The target was a hemerythrin domain-containing protein from Actinomycetes, possibly just one domain of it. The site was a largely helical surface, bordered by loops, with charged residues toward one end and a more hydrophobic stretch toward the other.

Target sequence: MCEYCGCRSVPLIGRFSEEHYRIVNLCGDLKRAIESGDGVLDAAKALDVVLFPHTEAEEVGLFRELRTDEVYTATIDSLCAEHEQLDEQLTRIAEGAHDEYEDFEKALRRHIDHEENGLFPAAVVSLDGPQWERILENTPNPA

The starting minibinder, 75 residues long: NHDDDLSDEDKLEDILWRLETLAIMFEVFRRKLKRYYEAEENGGDDDDDLFTDEDIEEFLEHFKERYLSILERLQ

In silico complex, binder last:
């Protein structure tokens, strides 16, 4: 669970935070499947069908808008690189690299922390009404 | 908890990330406050396109939350 902050009252931020909670829960299911030796592919797929649309939604809306301000460039590039790394690592785990699970979980939790306790608070005070309208127009509905 | 297993490098990265994003908030606030002050001198309207008194209060509350979060992690 992320640290509390008032930014979760913004509807899109609240959606992404709820998705982070679901992603962490599915990550726990993947851990249990790996420990049991059963159902790993199914658990990895269940996580991927939530994680991938979540990261795409962040990138096509919120991140695209923030990147128009150069003060955000390095931060957004770093977060996008984290998305790419997580996707690649989950794919390898689904293909059998179960020994990567602990590193994947650590990276996932760190990535969520970077958003919940860094980017999202900054975005809430940065973005105005027209920017939020553009973000929402470009953001796919929840999967 | 896994916090006991965090390296000094990981703990530092966590703090630096929070400081970096707080610096972004501060720069955005600085730019908005400058525009707000200039609008007040010229008798400008504080409608939805401008930084308002409510925006200042909201920023300060968010800043306080982020500042306290950083202090807690330094513990």
């Amino acid at each position: 669970m992320c640290e509390y902050c008032g930014c979760r009252s913004v509807p899109l931020i609240g959606r992404f935070s709820e998705e982070h909670y679901r992603i962490v829960n599915l990550c726990g299911d993947l851990k249990r499947a790996i420990e049991s030796g059963d159902g790993v592919l199914d658990a990895a797929k269940a996580l991927d069908v939530v994680l991938f649309p979540h990261t795409e939604a962040e990138e096509v809306g919120l991140f695209r808008e923030l990147r128009t301000d150069e003060v955000y460039t390095a931060t957004i590039d770093s977060l996008c690189a984290e998305h790419e790394q997580l996707d690649e690592q989950l794919t390898r785990i689904a293909e059998g690299a179960h020994d990567e699970y602990e590193d994947f979980e650590k990276a996932l939790r760190r990535h969520i922390d970077h958003e919940e306790n860094g980017l999202f608070p900054a975005a809430v005070v940065s973005l105005d009404g027209p920017q939020w309208e553009r973000i929402l127009e470009n953001t796919p509905n929840p999967a | 908890n896994h916090d006991d297993d965090l390296s000094d490098e990981d703990k530092l990265e966590d703090i630096l990330w929070r400081l970096e994003t707080l610096a972004i908030m501060f720069e955005v606030f600085r730019r908005k406050l400058k525009r707000y002050y200039e609008a007040e001198e010229n008798g400008g309207d504080d409608d939805d396109d401008l930084f308002t008194d409510e925006d200042i209060e909201e920023f300060l509350e968010h800043f306080k939350e982020r500042y306290l979060s950083i202090l807690e992690r330094l513990q």

The structures and binding effects described here all came from computation, not measurement. The binder laid its first helix along the site, from the target's K106 and R110 to D69 and S126, while its second helix met the target near P121 and V125. Replacements always refer to the binder, and each round was built on and compared with the running best.

The first round changed R to N at position 18 and I to N at position 24, and predicted binding fell steeply. Binder R18 had formed a salt bridge with target D113, which a neutral asparagine could not. N24 stayed against target V71 and Y72 and found a backbone hydrogen bond, but a polar amide was probably a poor substitute for isoleucine on that greasy patch.

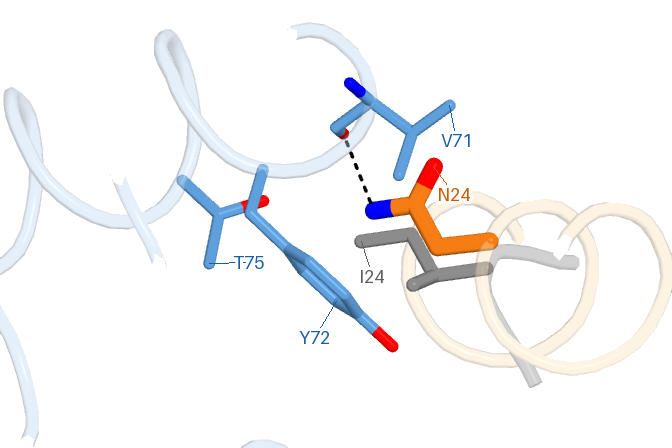
I to N at position 24 beside V71, Y72 and T75, with the old side chain gray, the new one orange and target residues blue. Only one of the repeated predictions is pictured each time, with dashes for its possible hydrogen bonds; the description keeps to bonds found in a majority of the models.

In the event of D to Q at position 14, H to V at 62 and L to D at 68, affinity was expected to increase. Binder D14 had paired with target R110 but sat close to the like-charged D113; glutamine removed that repulsion and hydrogen-bonded to D113 instead. V62 traded the histidine's contacts with target G6 and C7 for Y4 and P121, keeping V125. Position 68 made no lasting contact. The credit could not be divided, and all three were carried forward in the running best.

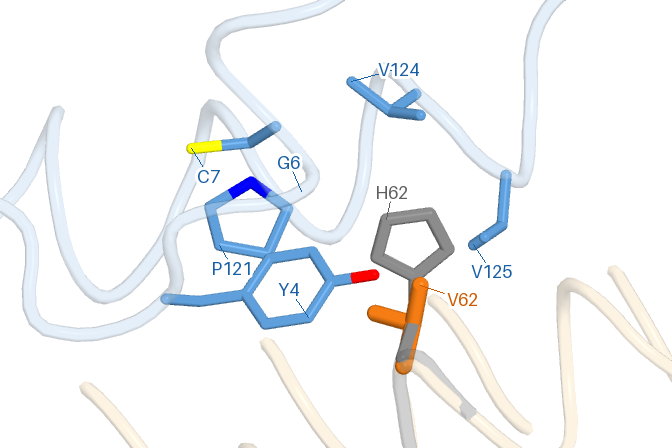
H to V at position 62 among target Y4, G6, C7, P121 and V125.

Once E to K at position 13, V to I at 62 and E to D at 65 were introduced, the design became a weaker binder in the model. K13 lost the glutamate's hydrogen bond to target H114 and put a positive charge against R110. I62 no longer touched target P121, while D65 still met Y4.

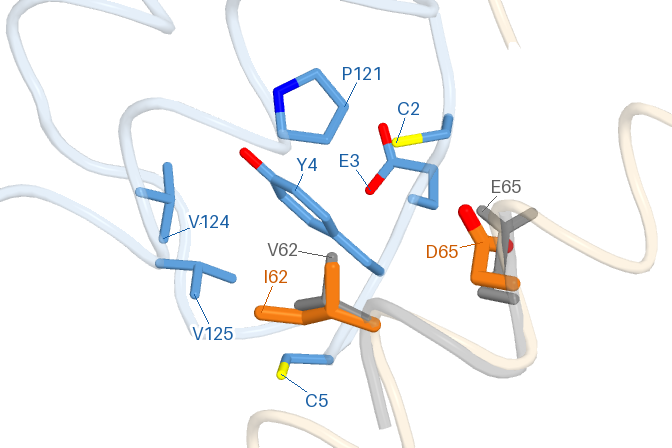
V to I at position 62 and E to D at 65, near target Y4, P121 and V125.

With R to L at position 31 and E to R at 65, the binder was predicted to hold the target less firmly. Leucine could not maintain the salt bridge from binder R31 to target D69, a plausible cause. R65 also left target Y4 and only grazed C5.

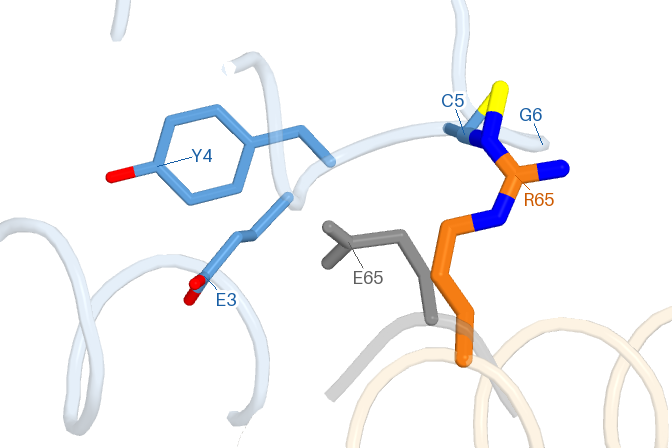
E to R at position 65 beside target Y4 and C5.

Where Q to D at position 14 and V to E at 62 were made, computed affinity slipped. The aspartate regained its bridge to target R110, along with the repulsion from D113. E62 lost target Y4 and brought a carboxylate against the nonpolar P121 and V125, so either replacement could have been costly.

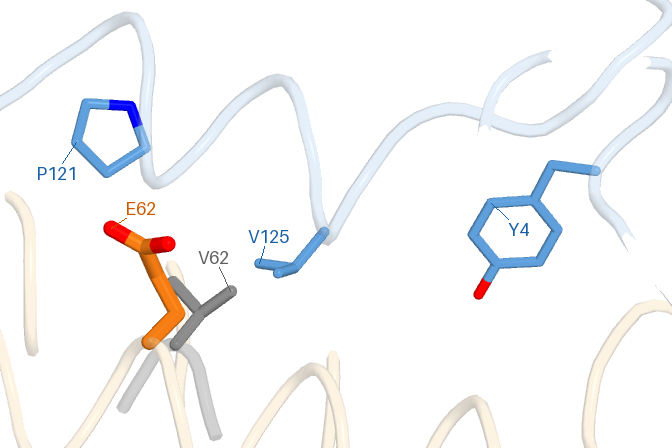
V to E at position 62 with target Y4, P121 and V125.

When W to T at position 17, M to I at 25 and F to W at 59 went in, modelled binding weakened. The binder's W17, in the first helix, had spanned target T75, S78, L79 and H114 and hydrogen-bonded to the H114 backbone; the small threonine reached only H114. I25 lost target P121, and W59 lost V125. New hydrogen bonds from binder E20 apparently did not compensate.

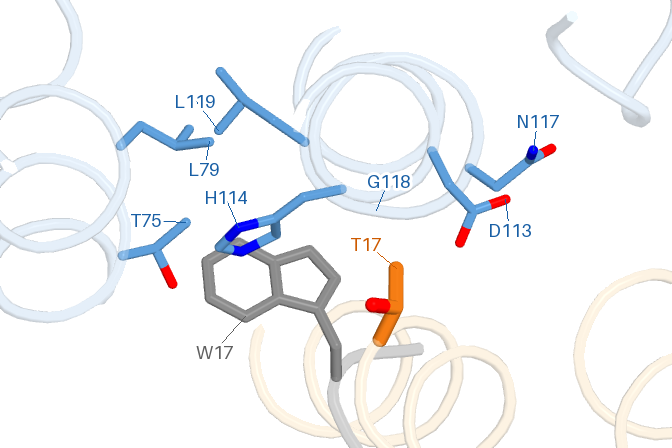
W to T at position 17 near target T75, L79 and H114.

The next round combined Q to R at position 14, R to N at 18 and E to A at 20, and predicted binding stayed put. N18 gave up salt bridges to target E3 and D113, but binder R14 and R73 now paired with D113, perhaps covering the loss. Binder E20 had only brushed target T75. This tolerance of N18 cast suspicion on N24 in the first round, though the backgrounds differed.

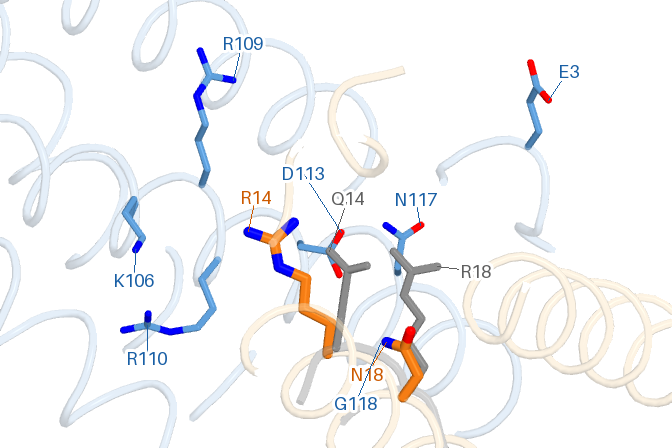
Q to R at position 14 and R to N at 18, around target E3, D113 and N117.

Given M to P at position 25, V to F at 28 and R to V at 66, affinity was expected to decrease. P25 kept target A122 but lost P121 and V125, and proline tends to distort a helix. V66 lacked the arginine's hydrogen bonds to target N117, while the larger F28 found no partner beyond S126.

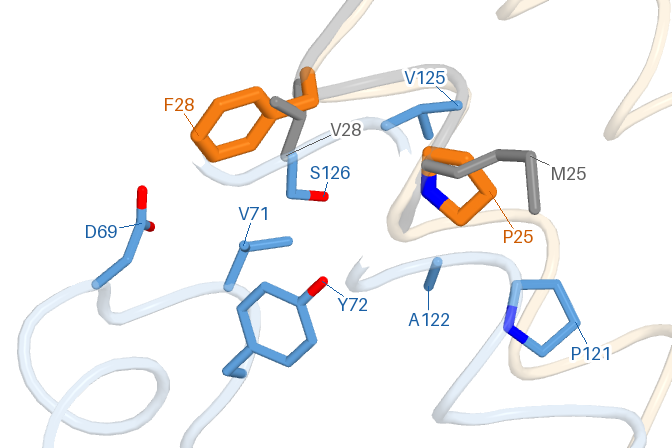
V to F at position 28 and M to P at 25, facing target P121, A122, V125 and S126.

After M to Y at position 25 and R to A at 66, the design became a much weaker binder in the prediction. Y25 hydrogen-bonded to the backbone of target G118 but left V125, and A66 let go of both N117 and P121. A rigid ring may have fitted this surface less well than flexible methionine, though the alanine could equally have been responsible.

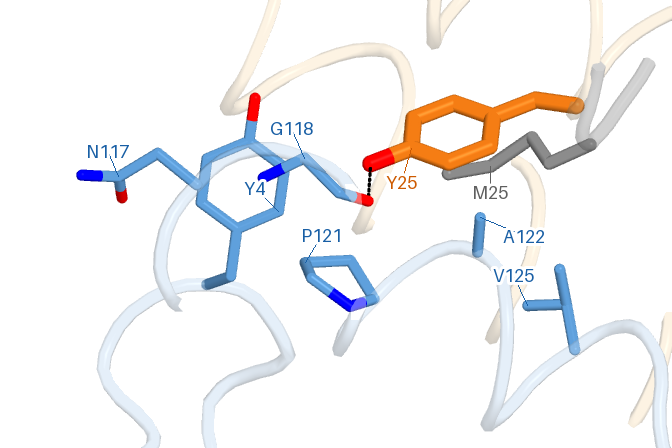
M to Y at position 25 near target G118, P121, A122 and V125.

With Q to K at position 14 and W to Y at 17, the modelled binder held the target far less firmly. K14 formed a salt bridge with target D113, but Y17 met R110 and H114 while abandoning T75, S78 and L79, and the binder shifted on the site. Since a positive charge at 14 had been tolerated earlier, the missing tryptophan was the likelier cause.

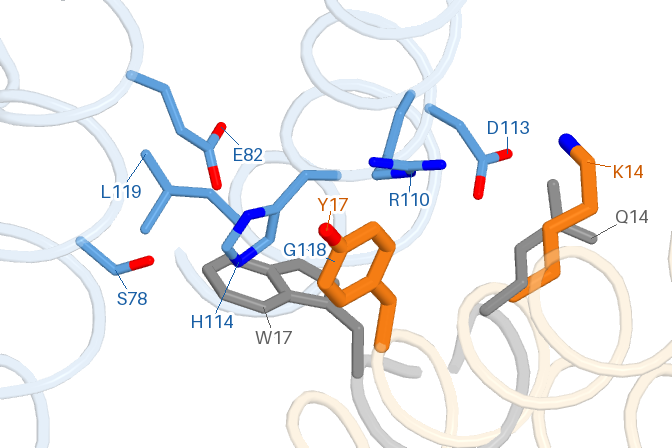
W to Y at position 17 and Q to K at 14, near target R110, D113 and H114.

Where R to E at position 31, E to Q at 61 and E to R at 65 were combined, predicted affinity declined. None of the new side chains held a contact. The reversal at 31 removed the bridge to target D69, and positions 61, 62 and 65 all lost touch with target Y4.

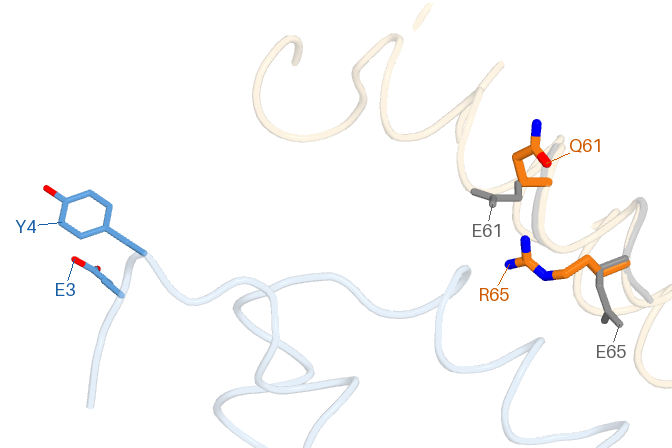
E to R at position 65 and E to Q at 61, beside target E3 and Y4.

On introducing W to L at position 17 and I to Y at 24, computed binding weakened sharply. L17 touched only target D113 and H114, without the backbone hydrogen bond, suggesting that hydrophobicity alone could not stand in for the broad indole. Y24 kept target V71 and Y72 and added a hydrogen bond to T75, so its own effect was unclear.

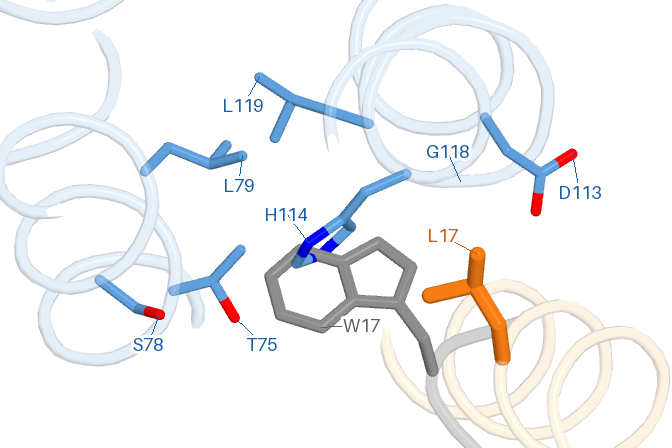
W to L at position 17 among target T75, S78, L79, D113 and H114.

Following R to K at position 35 and E to Y at 58, predicted binding stayed about level. Position 35 lay outside the interface. Y58, in the second helix, added target V124 to its V125 contact, with no evident benefit.

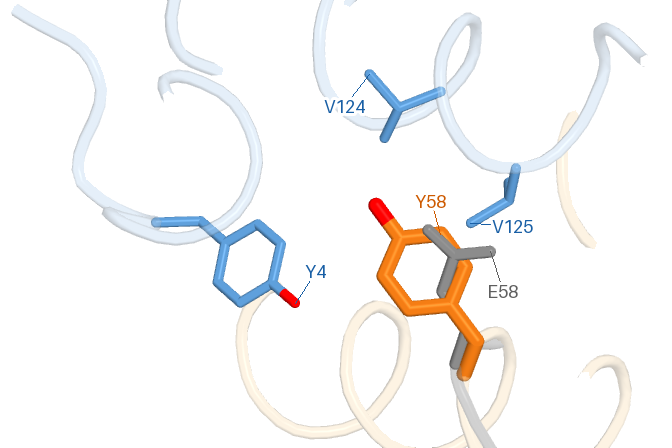
E to Y at position 58 beside target V124 and V125.

In the event of E to S at position 20 and E to Q at 65, affinity was expected to remain much the same. The contacts with target T75 and Y4 that these glutamates had made disappeared, as did that between binder V62 and Y4, so they were probably peripheral.

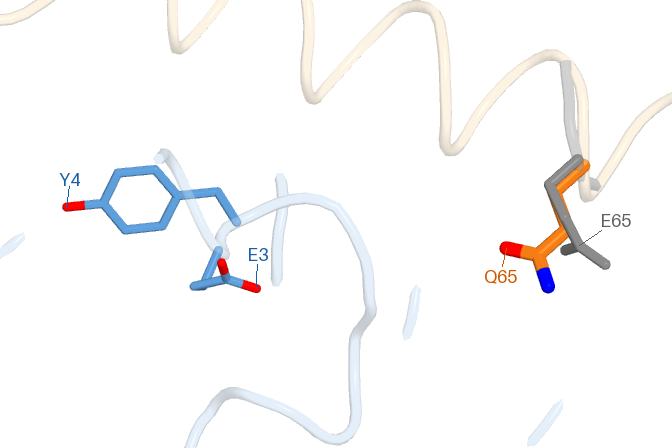
E to Q at position 65 near target E3 and Y4.

Once H to R at position 2, F to I at 59 and R to M at 66 were in place, the modelled binder was neither appreciably tighter nor weaker, although it sat differently. Position 2, in a loop, stayed clear of the target, and I59 retained target V125. M66 lost the hydrogen bonds but still lay against target N117 and P121, hinting that reach mattered more there than charge.

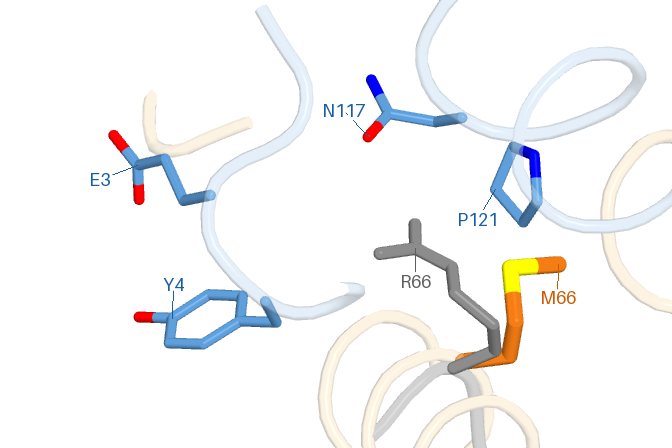
R to M at position 66 with target N117 and P121.

With D to Q at position 10, R to S at 18 and R to E at 31, the binder was predicted to grip less firmly. Its salt bridges from these positions to target K106, E3, D113 and D69 all went, and its placement shifted. Binder R73 picked up D113, apparently without making up the difference.

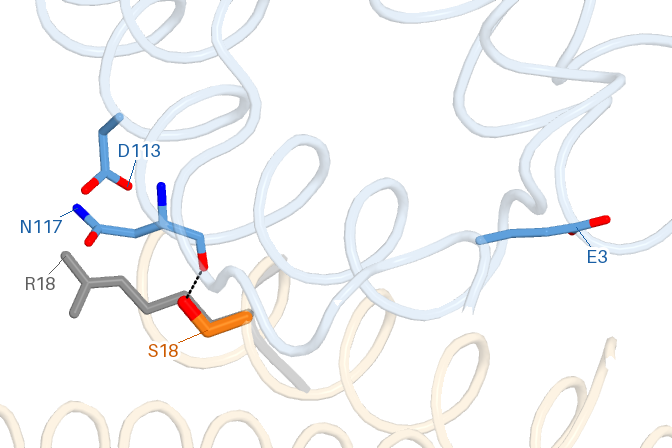
R to S at position 18 near target E3, D113 and N117.

Where F to M at position 63 and E to D at 65 were made, computed affinity climbed, and both were carried forward in the running best. Position 63 had no lasting target contact before or after, and the shorter D65 only skimmed target Y4. Binder K32 settled against target S126, but other contacts were lost, so the interface did not explain the gain.

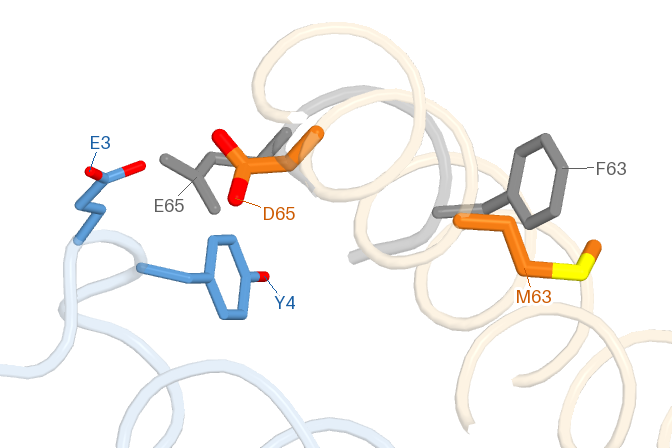
E to D at position 65 and F to M at 63, with target E3 and Y4.

When T to L at position 21, G to S at 44 and E to A at 61 were introduced, predicted binding stayed about the same, and they were not kept. L21 extended from target G118 to T75 and L119, suggesting room for a larger nonpolar group without a clear reward. S44 lay in a loop off the interface, and A61 just brushed target Y4.

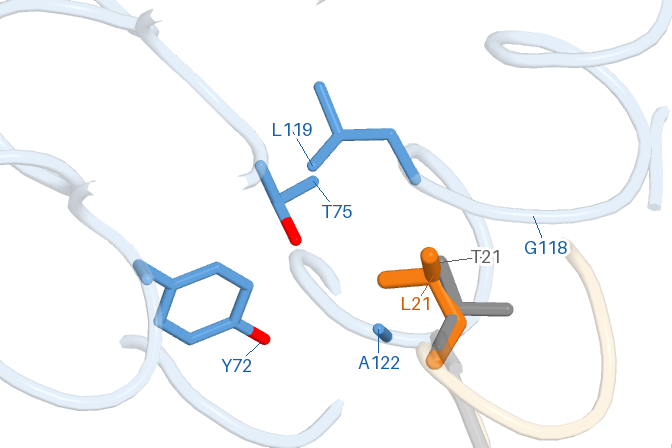
T to L at position 21 among target T75, G118 and L119.

The best design overall came from round 17 and carried Q14, V62, M63, D65 and D68. It was predicted to bind far better than the start, with a confidently modelled interface.

Final sequence: NHDDDLSDEDKLEQILWRLETLAIMFEVFRRKLKRYYEAEENGGDDDDDLFTDEDIEEFLEVMKDRYDSILERLQ

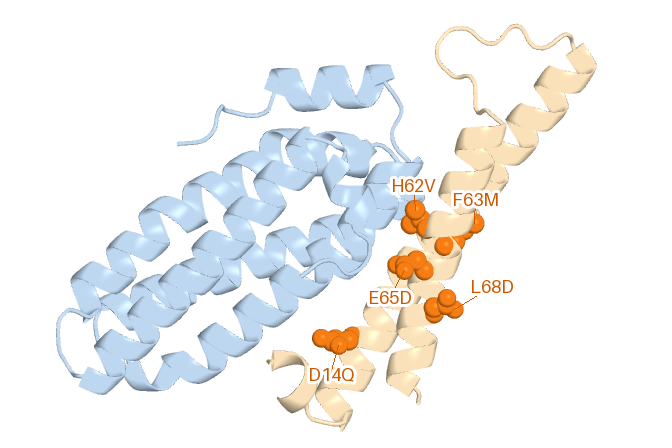
The final complex, with the target pale blue, the binder pale orange and side chains that differ from the start as orange spheres.

Because replacements always came in groups, the preference at each position remained an inference. The predictions favored a binder anchored by tryptophan at 17, spread across target T75, S78, L79 and H114. They also favored isoleucine at 24 against target V71 and Y72, methionine at 25 against A122 and V125, and a compact valine at 62 against P121 and V125. Position 66 appeared to need a long side chain, arginine or methionine, reaching target N117 and P121.

Around that core, the favored designs matched the target's polar groups, with binder R31 at D69, D10 at K106, E13 at H114, and glutamine at 14 with arginine at 18 beside D113, although that last pair could be rearranged. Positions 20, 21 and 58 were more forgiving. The predictions argued against shrinking W17, putting asparagine at 24 or proline or tyrosine at 25, placing an acid at 14 or 62, cutting position 66 short, or giving up the positive charge at 31.